Interviewer: What is the target, and where does the binder sit?

Designer: It is a spondin domain-containing protein from Flavobacteriaceae. The site centres on the target strands around residues 120 to 125 and 138 to 142. A 77-residue minibinder pairs a strand with the first and lays two helices across the neighbouring surface. All structures and binding outcomes here are computed, not measured.

Interviewer: The target sequence is: MRKLFLTLFVMSMVLYGCGSDDSSGTPPTDDTTDDNGGGPTPSATYRITFRPDFTADNFPDDYPDNPRFSEILVAVHATNSHIFQEGTQASDGVKAVAETGDTAVLVNELSAQGDDDTILFLVTVAGSDGGPTDEQAVTVTIDPEKTSISFISGLSPSPDWFVGVDAQSLVSGNTLVEELEVNLVALDAGTDSGSTYTSPDEPTDPPGLITEIDTPPLGNSSGLSSIIGTVRIERTDI

The starting binder, our first reference, is: SEEERERKIRRIIDMIRVTIKVLIRAIEEAEGEEEGEVEATEESERGIVTAPEGPYAEIEILLYQIKVNLYRLKKLL

Predicted starting complex, target first:
């Protein structure tokens, strides 16, 4: 039951929506000039795959009962914008994701940004409800001015720990990447001072900064953050 | 500005075109076929989308993004 008719309607609407040529001054160019990367990157689609790998074998210190990652927020946005940033203070929305797994506060904060055209999409995706290795995926569209992807998901149980990708650029040089993979480490939101997965609430006052966790239970014996999963980003429109 | 408005319109049209291309592939790869209705909402205005689950999730998420961009295009025209 394929809807070729629906496809033709949407494509026709796009063609009909093509207005008069603007005055941008970008005529079709031949290749007579030295190519410094050409014009803006095209619109594209990307499949984002979250592969958590939070196992007792890899994280043996106090490994909690019923671990999982909370509902995921994926943002498609302009470069030089962040939904969270290591070394800064967490927003109330980032705090809510990290402490409770609630994405609604962060969505409201980001969507209030109005006409500045910073956020293209805010996509909520189910968390790892099937367990600490339960994979999730979503496909998003980017445009030439919104070429960064951010990802955030809370670790449960935890005081205020989460995983994320901060403003991963999909532009390399003057072209769109075909694929990349980001290793995830656990981050501390700086909002609760608990040191174990099940520590009692201990609000941090004044709040600290978002930092990588490089100590037990989420650091390794070398004093580095342990890899807890990956996010793979693959171009799908080619 | 009028120049900026025209650039935004062209970007939105290009995004819809690319998304439709990928949507066609997703429909061709699905075992079953499903008819969907595209409806604009207030959340579409803000670009807020909830990823659906199930065997047609890829088709549905692409349709939602097209819906958001059609709403944005309508506001500019």
């Amino acid at each position: 039951m394929r809807k070729l008719f629906l496809t033709l309607f949407v494509m026709s609407m796009v063609l009909y929506g093509c207005g008069s040529d603007d005055s941008s001054g970008t005529p079709p160019t031949d290749d007579t000039t030295d190519d410094n990367g050409g014009g803006p990157t095209p619109s594209a689609t990307y499949r984002i795959t979250f592969r958590p790998d939070f196992t007792a074998d890899n994280f043996p210190d106090d490994y909690p009962d019923n671990p999982r990652f909370s509902e995921i927020l994926v943002a498609v946005h302009a470069t030089n914008s962040h939904i969270f940033q290591e070394g800064t203070q967490a927003s109330d929305g980032v705090k809510a994701v990290a402490e409770t797994g609630d994405t609604a506060v962060l969505v409201n904060e980001l969507s209030a940004q109005g006409d500045d055209d910073t956020i293209l999409f805010l996509v909520t995706v189910a968390g790892s409800d099937g367990g600490p290795t339960d994979e999730q995926a979503v496909t998003v569209t980017i445009d030439p001015e919104k070429t960064s992807i951010s990802f955030i998901s809370g670790l449960s149980p935890s005081p205020d720990w989460f995983v994320g990708v901060d403003a991963q650029s999909l532009v390399s040089g003057n072209t769109l990447v075909e694929e990349l993979e980001v290793n995830l480490v656990a981050l501390d939101a700086g909002t609760d001072s608990g040191s174990t997965y099940t520590s009692p609430d201990e609000p941090t006052d004044p709040p600290g900064l978002i930092t990588e966790i490089d100590t037990p239970p989420l650091g390794n014996s070398s004093g580095l953050s342990s890899i807890i999963g990956t996010v793979r980003i693959e171009r799908t429109d080619i | 500005s009028e120049e900026e408005r025209e650039r935004k319109i062209r970007r939105i049209i290009d995004m819809i075109r690319v998304t439709i291309k990928v949507l066609i592939r997703a429909i061709e790869e699905a075992e079953g076929e499903e008819e969907g209705e595209v409806e604009a909402t207030e959340e579409s205005e803000r670009g807020i989308v909830t990823a659906p689950e199930g065997p047609y999730a890829e088709i549905e998420i692409l349709l939602y993004q097209i819906k958001v961009n059609l709403y944005r295009l309508k506001k500019l025209l």

How does the mutant with isoleucine in place of Arg11 compare with the reference?

Designer: Its predicted affinity is a close match. On the binder's first helix, Arg11 forms salt bridges with target Asp117, Asp143 and Glu145, but lies near the like-charged Lys146. Isoleucine only rests against Asp143 and Glu145. The pose shifts and binder Arg7 pairs with Glu145, perhaps compensating.

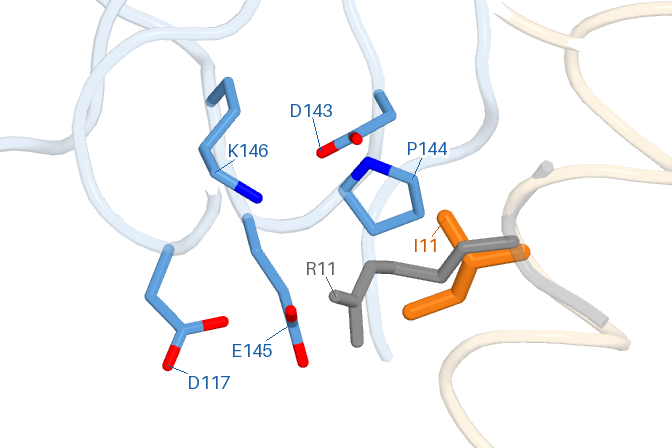
Isoleucine (orange) in place of Arg11 (gray), with target Asp117, Asp143, Pro144, Glu145 and Lys146 in blue. Each close-up shows one of several predicted models, with close polar atoms joined by dashes; the text counts only contacts that most of the models share.

Interviewer: Should aspartates in place of Glu34 and Glu35, with lysine in place of Arg46, go into affinity maturation?

Designer: They are optional; predicted binding seems unaffected. All three loop changes preserve charge. Neither acidic position holds a target contact before or after, and lysine lies against target Ser111 as arginine does.

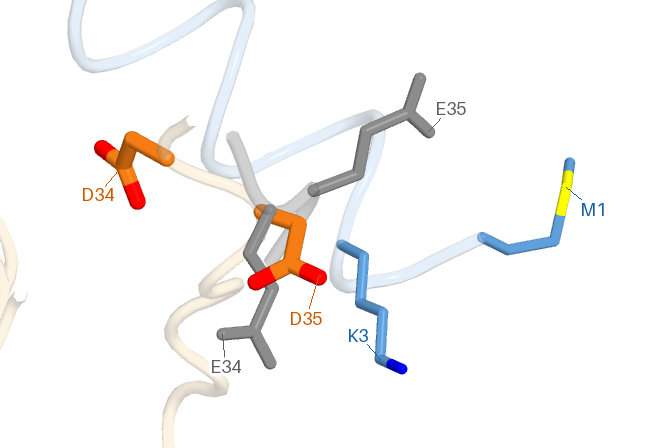
Aspartates in place of Glu34 and Glu35, with target Met1 and Lys3.

Interviewer: Is the interaction likely to be reinforced by tyrosine in place of Val18?

Designer: No, it is predicted to stay as is. This first-helix valine nestles against target Ser43, Ala44 and Asp237. Tyrosine keeps the first two contacts and hydrogen-bonds to Thr45 and Asp237. However, the pose shifts and binder Arg11, Asp14 and Met15 lose contacts, possibly cancelling the gain.

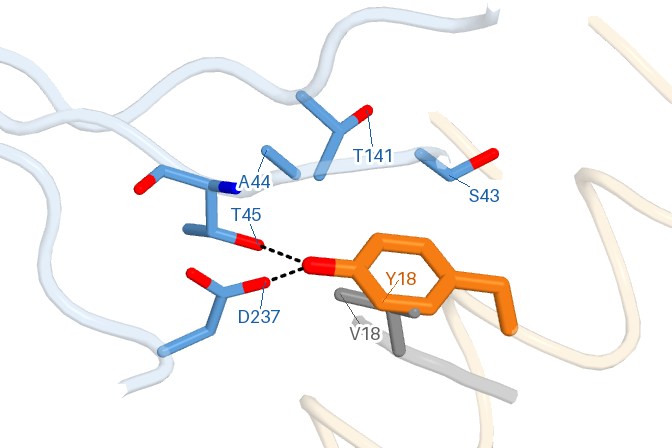
Tyrosine in place of Val18, with target Ser43, Ala44, Thr45, Thr141 and Asp237.

Interviewer: Tell me if histidine in place of Thr19 compromises binding.

Designer: Yes, predicted binding is compromised, so threonine stays. Both residues hydrogen-bond from the first helix to target Thr141, but histidine also presses against it, and the pose shifts. The ring may be too bulky for this spot.

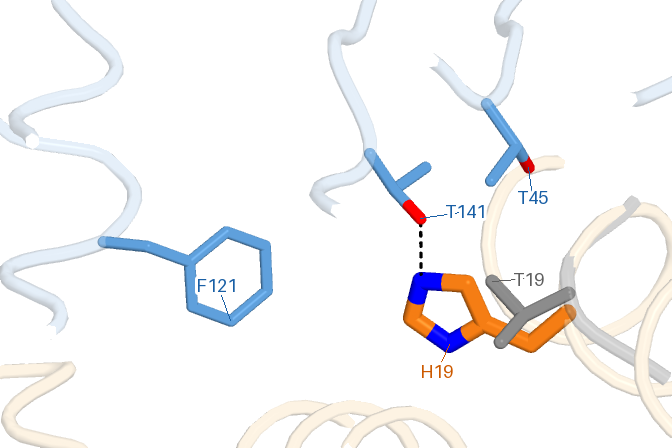
Histidine in place of Thr19, with target Thr45, Phe121 and Thr141.

Interviewer: In what direction, if any, would glutamine in place of Arg7 move binding?

Designer: In neither; modelled binding stays put, although the pose moves. Neither side chain at this first-helix position steadily touches the target, so the charge seems dispensable.

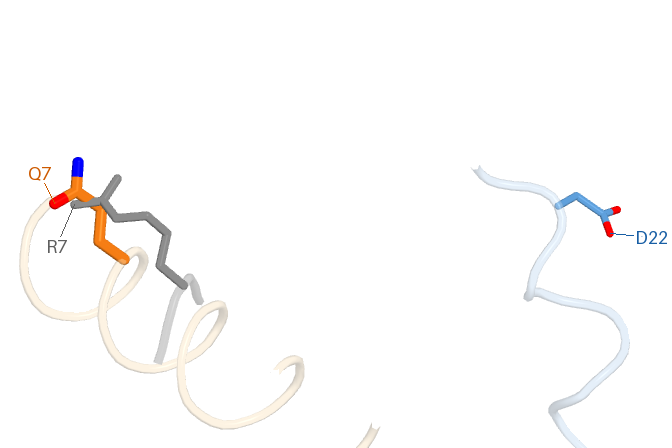
Glutamine in place of Arg7, with target Asp22.

Interviewer: How does asparagine in place of Arg7 compare with the reference?

Designer: It is predicted to match closely. The pose shifts again, but the shorter amide, like arginine, finds no lasting partner.

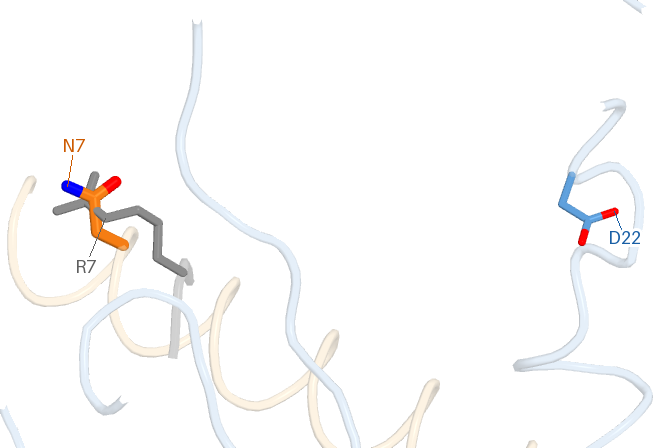
Asparagine in place of Arg7, with target Asp22.

Interviewer: Should valine in place of Gly36 go forward?

Designer: Yes; it seems to boost computed binding, and this mutant becomes the reference. The loop glycine has no stable target contact, while valine just grazes target Leu4 in a shifted pose. So light a touch explains little, but valine also restricts backbone motion and may steady the loop.

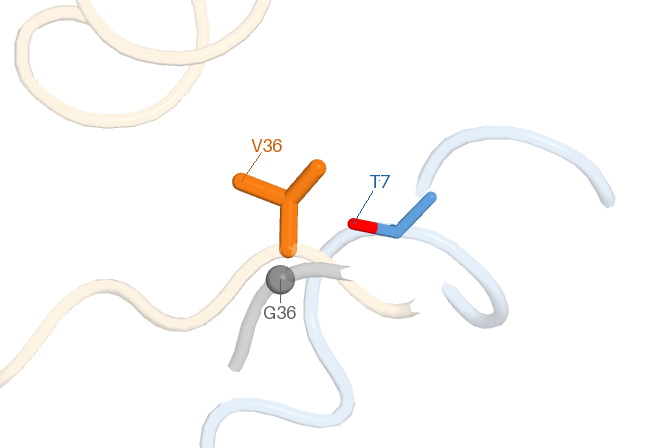
Valine in place of Gly36, with target Thr7.

Interviewer: Is lysine in place of Arg7 likely to reinforce the interaction?

Designer: No, it is expected to leave it as is. The charge is preserved and the pose moves, with position 7 still not engaging the target.

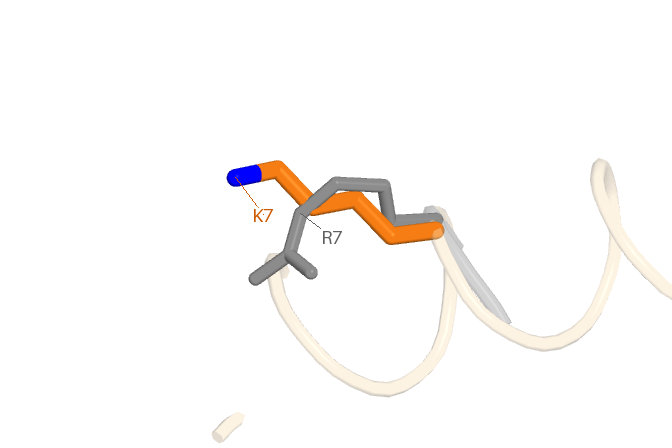
Lysine in place of Arg7, with the old binder overlaid on the new pose.

Interviewer: Tell me whether leucine in place of Met15 compromises binding.

Designer: No, predicted binding is intact. From the first helix, methionine lies against target Leu120, Thr141 and Asp143. Leucine, similarly hydrophobic, keeps the first two and trades Asp143 for Ser43. Binder Thr19 now touches Thr141 without its hydrogen bond, at no apparent net cost.

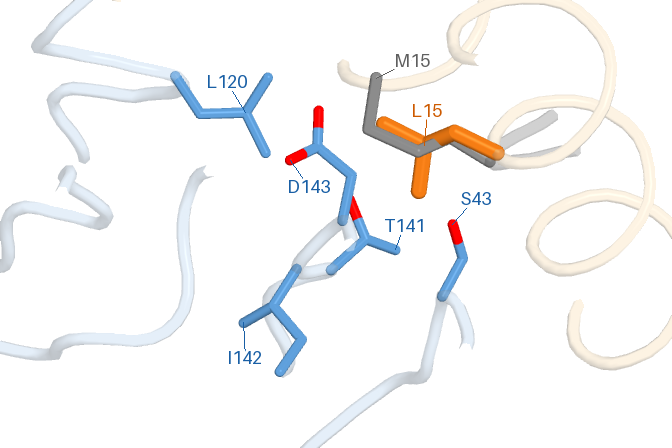
Leucine in place of Met15, with target Ser43, Leu120, Thr141, Ile142 and Asp143.

Interviewer: Which way would glutamine in place of Asp14 move binding?

Designer: Neither way, by prediction. The first-helix aspartate hydrogen-bonds to target Ser43, which glutamine only brushes. That bond seems to contribute little, perhaps because water competes for it.

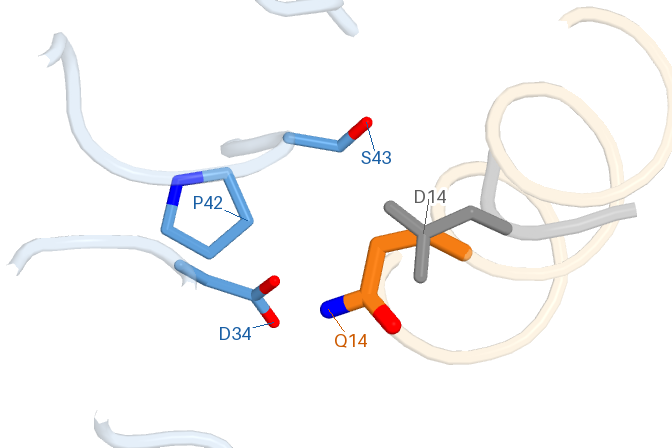
Glutamine in place of Asp14, with target Asp34, Pro42 and Ser43.

Interviewer: How does valine in place of Ile20 measure up to the reference?

Designer: Their computed affinities are about equal. In the reference, this first-helix isoleucine reaches target Val14. Valine, one carbon smaller, loses that apparently expendable contact.

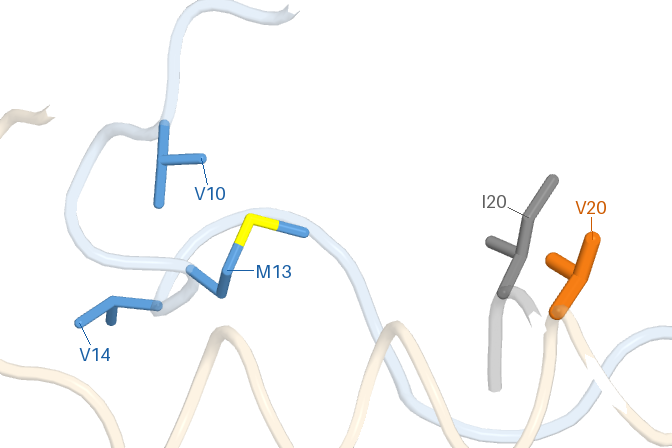
Valine in place of Ile20, with target Val10, Met13 and Val14.

Interviewer: Does proline in place of Glu34 belong in affinity maturation?

Designer: Yes; it is predicted to boost binding, and joins Val36 in the reference. Neither residue holds onto the target, so contacts do not explain the gain. Since the earlier mutant containing aspartate here is neutral, proline may help by stiffening the loop or removing a negative charge.

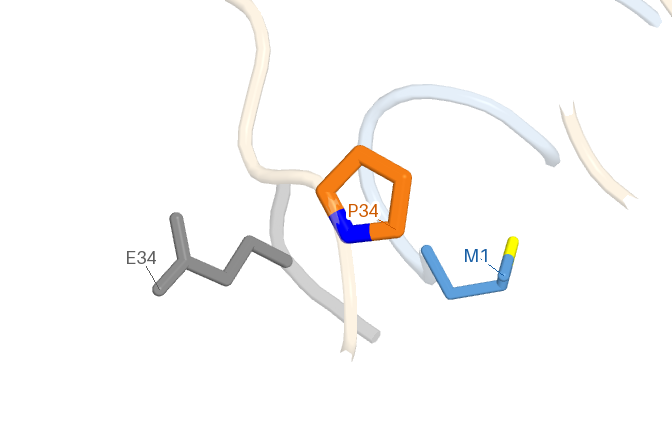
Proline in place of Glu34, with target Met1 and the old binder overlaid on the new pose.

Interviewer: Is the interaction likely to be reinforced by combining phenylalanine in place of Lys8, isoleucine in place of Lys67 and leucine in place of Tyr71?

Designer: Yes, it is predicted to be reinforced, and all three enter the reference. On the first helix, Lys8 has a salt bridge to target Asp117, whereas phenylalanine has no steady partner. On the second, Lys67 makes no lasting contact, but isoleucine settles against target Leu4 and Leu6. Position 71 is unengaged either way.

The pose also shifts: binder Ile27 meets target Leu8, binder Glu39 meets target Phe5, and binder Ala40 forms a backbone hydrogen bond with target Leu4. Gripping this hydrophobic N-terminal stretch plausibly explains the gain, though no single change can take the credit.

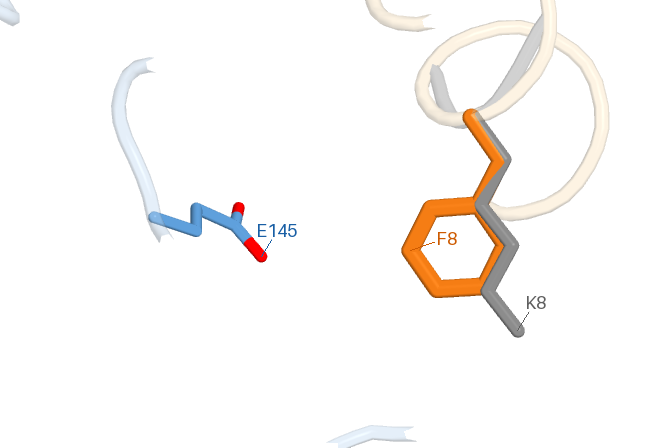
Phenylalanine in place of Lys8, with target Glu145 and the old binder overlaid on the new pose.

Interviewer: Tell me if leucine in place of Ile67 compromises binding.

Designer: No, modelled binding holds. Leucine keeps isoleucine's contact with target Leu4 but loses Leu6. Elsewhere, binder Arg7 pairs with target Glu145, and binder Lys74 no longer sits near the like-charged target Arg2, which may offset the loss.

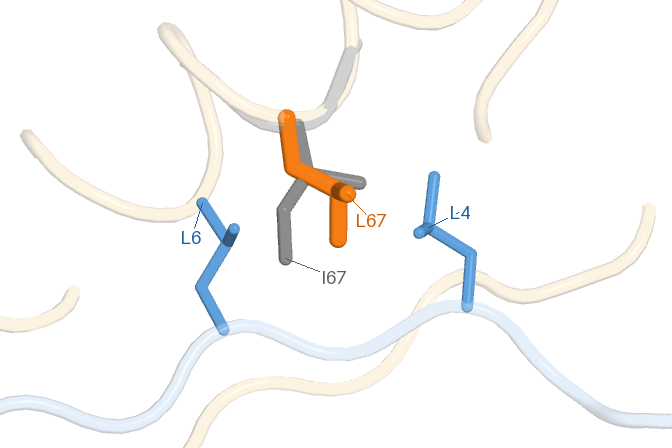
Leucine in place of Ile67, with target Leu4 and Leu6.

Interviewer: In what direction would histidine in place of Glu58 move binding?

Designer: It is expected to stay put. This second-helix glutamate has a salt bridge to target Arg47 and a hydrogen bond to Thr139, and histidine loses both. Either they add little, or new contacts compensate: binder Asp14 with target Ser43, and binder Pro34 with target Val10.

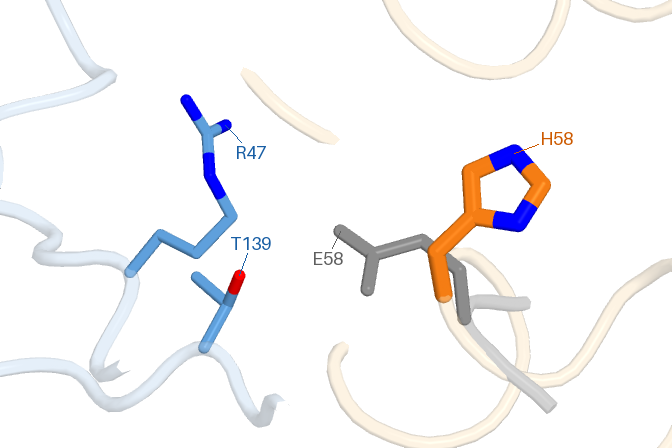
Histidine in place of Glu58, with target Arg47 and Thr139.

Interviewer: How does aspartate in place of Glu28 compare with the reference?

Designer: It matches closely in predicted affinity. Neither acid steadily contacts the target from this first-helix position. Binder Asp14 gains a bond to target Ser43, while binder Ile27 and Ile67 let go of target Leu8 and Leu4, respectively.

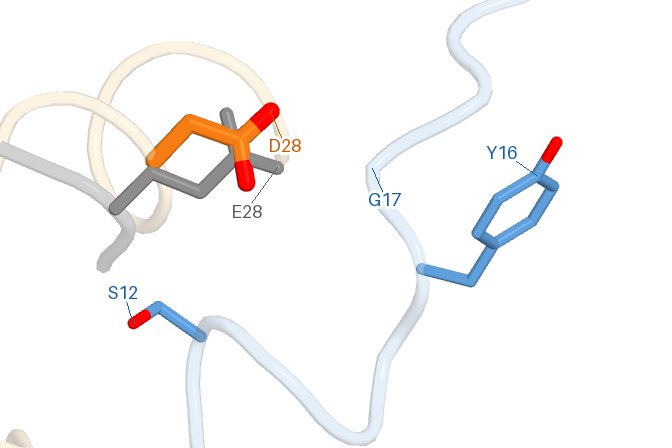
Aspartate in place of Glu28, with target Ser12, Tyr16 and Gly17.

Interviewer: Should methionine in place of Ile67 go into affinity maturation?

Designer: It is optional; computed binding seems unaffected, so isoleucine stays. Like leucine, methionine keeps target Leu4 and loses Leu6, while binder Lys74 parts from target Arg2. The position appears to accept several hydrophobic shapes.

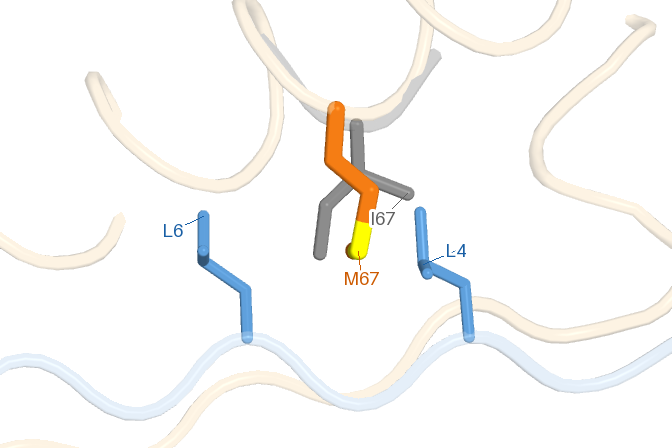
Methionine in place of Ile67, with target Leu4 and Leu6.

Interviewer: Which design ranks best overall?

Designer: The mutant carrying Phe8, Pro34, Val36, Ile67 and Leu71. It is predicted to bind far better than the starting binder, and its interface is modelled with confidence.

Its sequence is: SEEERERFIRRIIDMIRVTIKVLIRAIEEAEGEPEVEVEATEESERGIVTAPEGPYAEIEILLYQIIVNLLRLKKLL

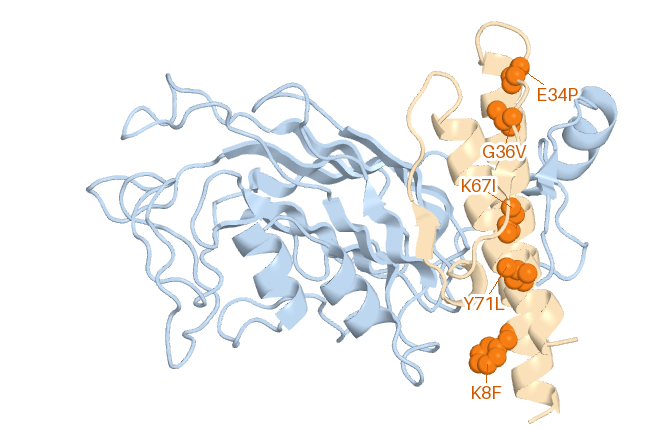
The whole final complex, with the target pale blue, the binder pale orange and the side chains that differ from the start as orange spheres.

Interviewer: So what does this target want from a binder?

Designer: The predictions favor backbone pairing supported by hydrophobic side chains. Binder Gly47, Val49 and Ala51 pair with target Leu122 and Thr124. Binder Gln65 and Val68 cover target Phe121, with Gln65 also hydrogen-bonding to target Thr139 and Thr141, and binder Arg72 bonds to the backbone of target Leu120. Those positions are never varied, so their importance is inferred from structure.

On the first helix, the predictions favor a hydrophobic residue such as methionine or leucine at 15, accept valine or tyrosine at 18, and prefer small, polar threonine at 19, where histidine is best avoided. They also favor proline at 34 and valine at 36, possibly for a firmer loop, and a hold on the target's N-terminal leucines. That hold involves the backbones of binder Val38 and Ala40, along with Ile27, Leu63, Ile66 and a hydrophobic residue at 67, assessed only alongside Phe8 and Leu71. Changes to the charged residues at binder positions 7, 11, 14, 28 and 58 bring no predicted gain, so avoid judging a design by its salt bridges and hydrogen bonds alone.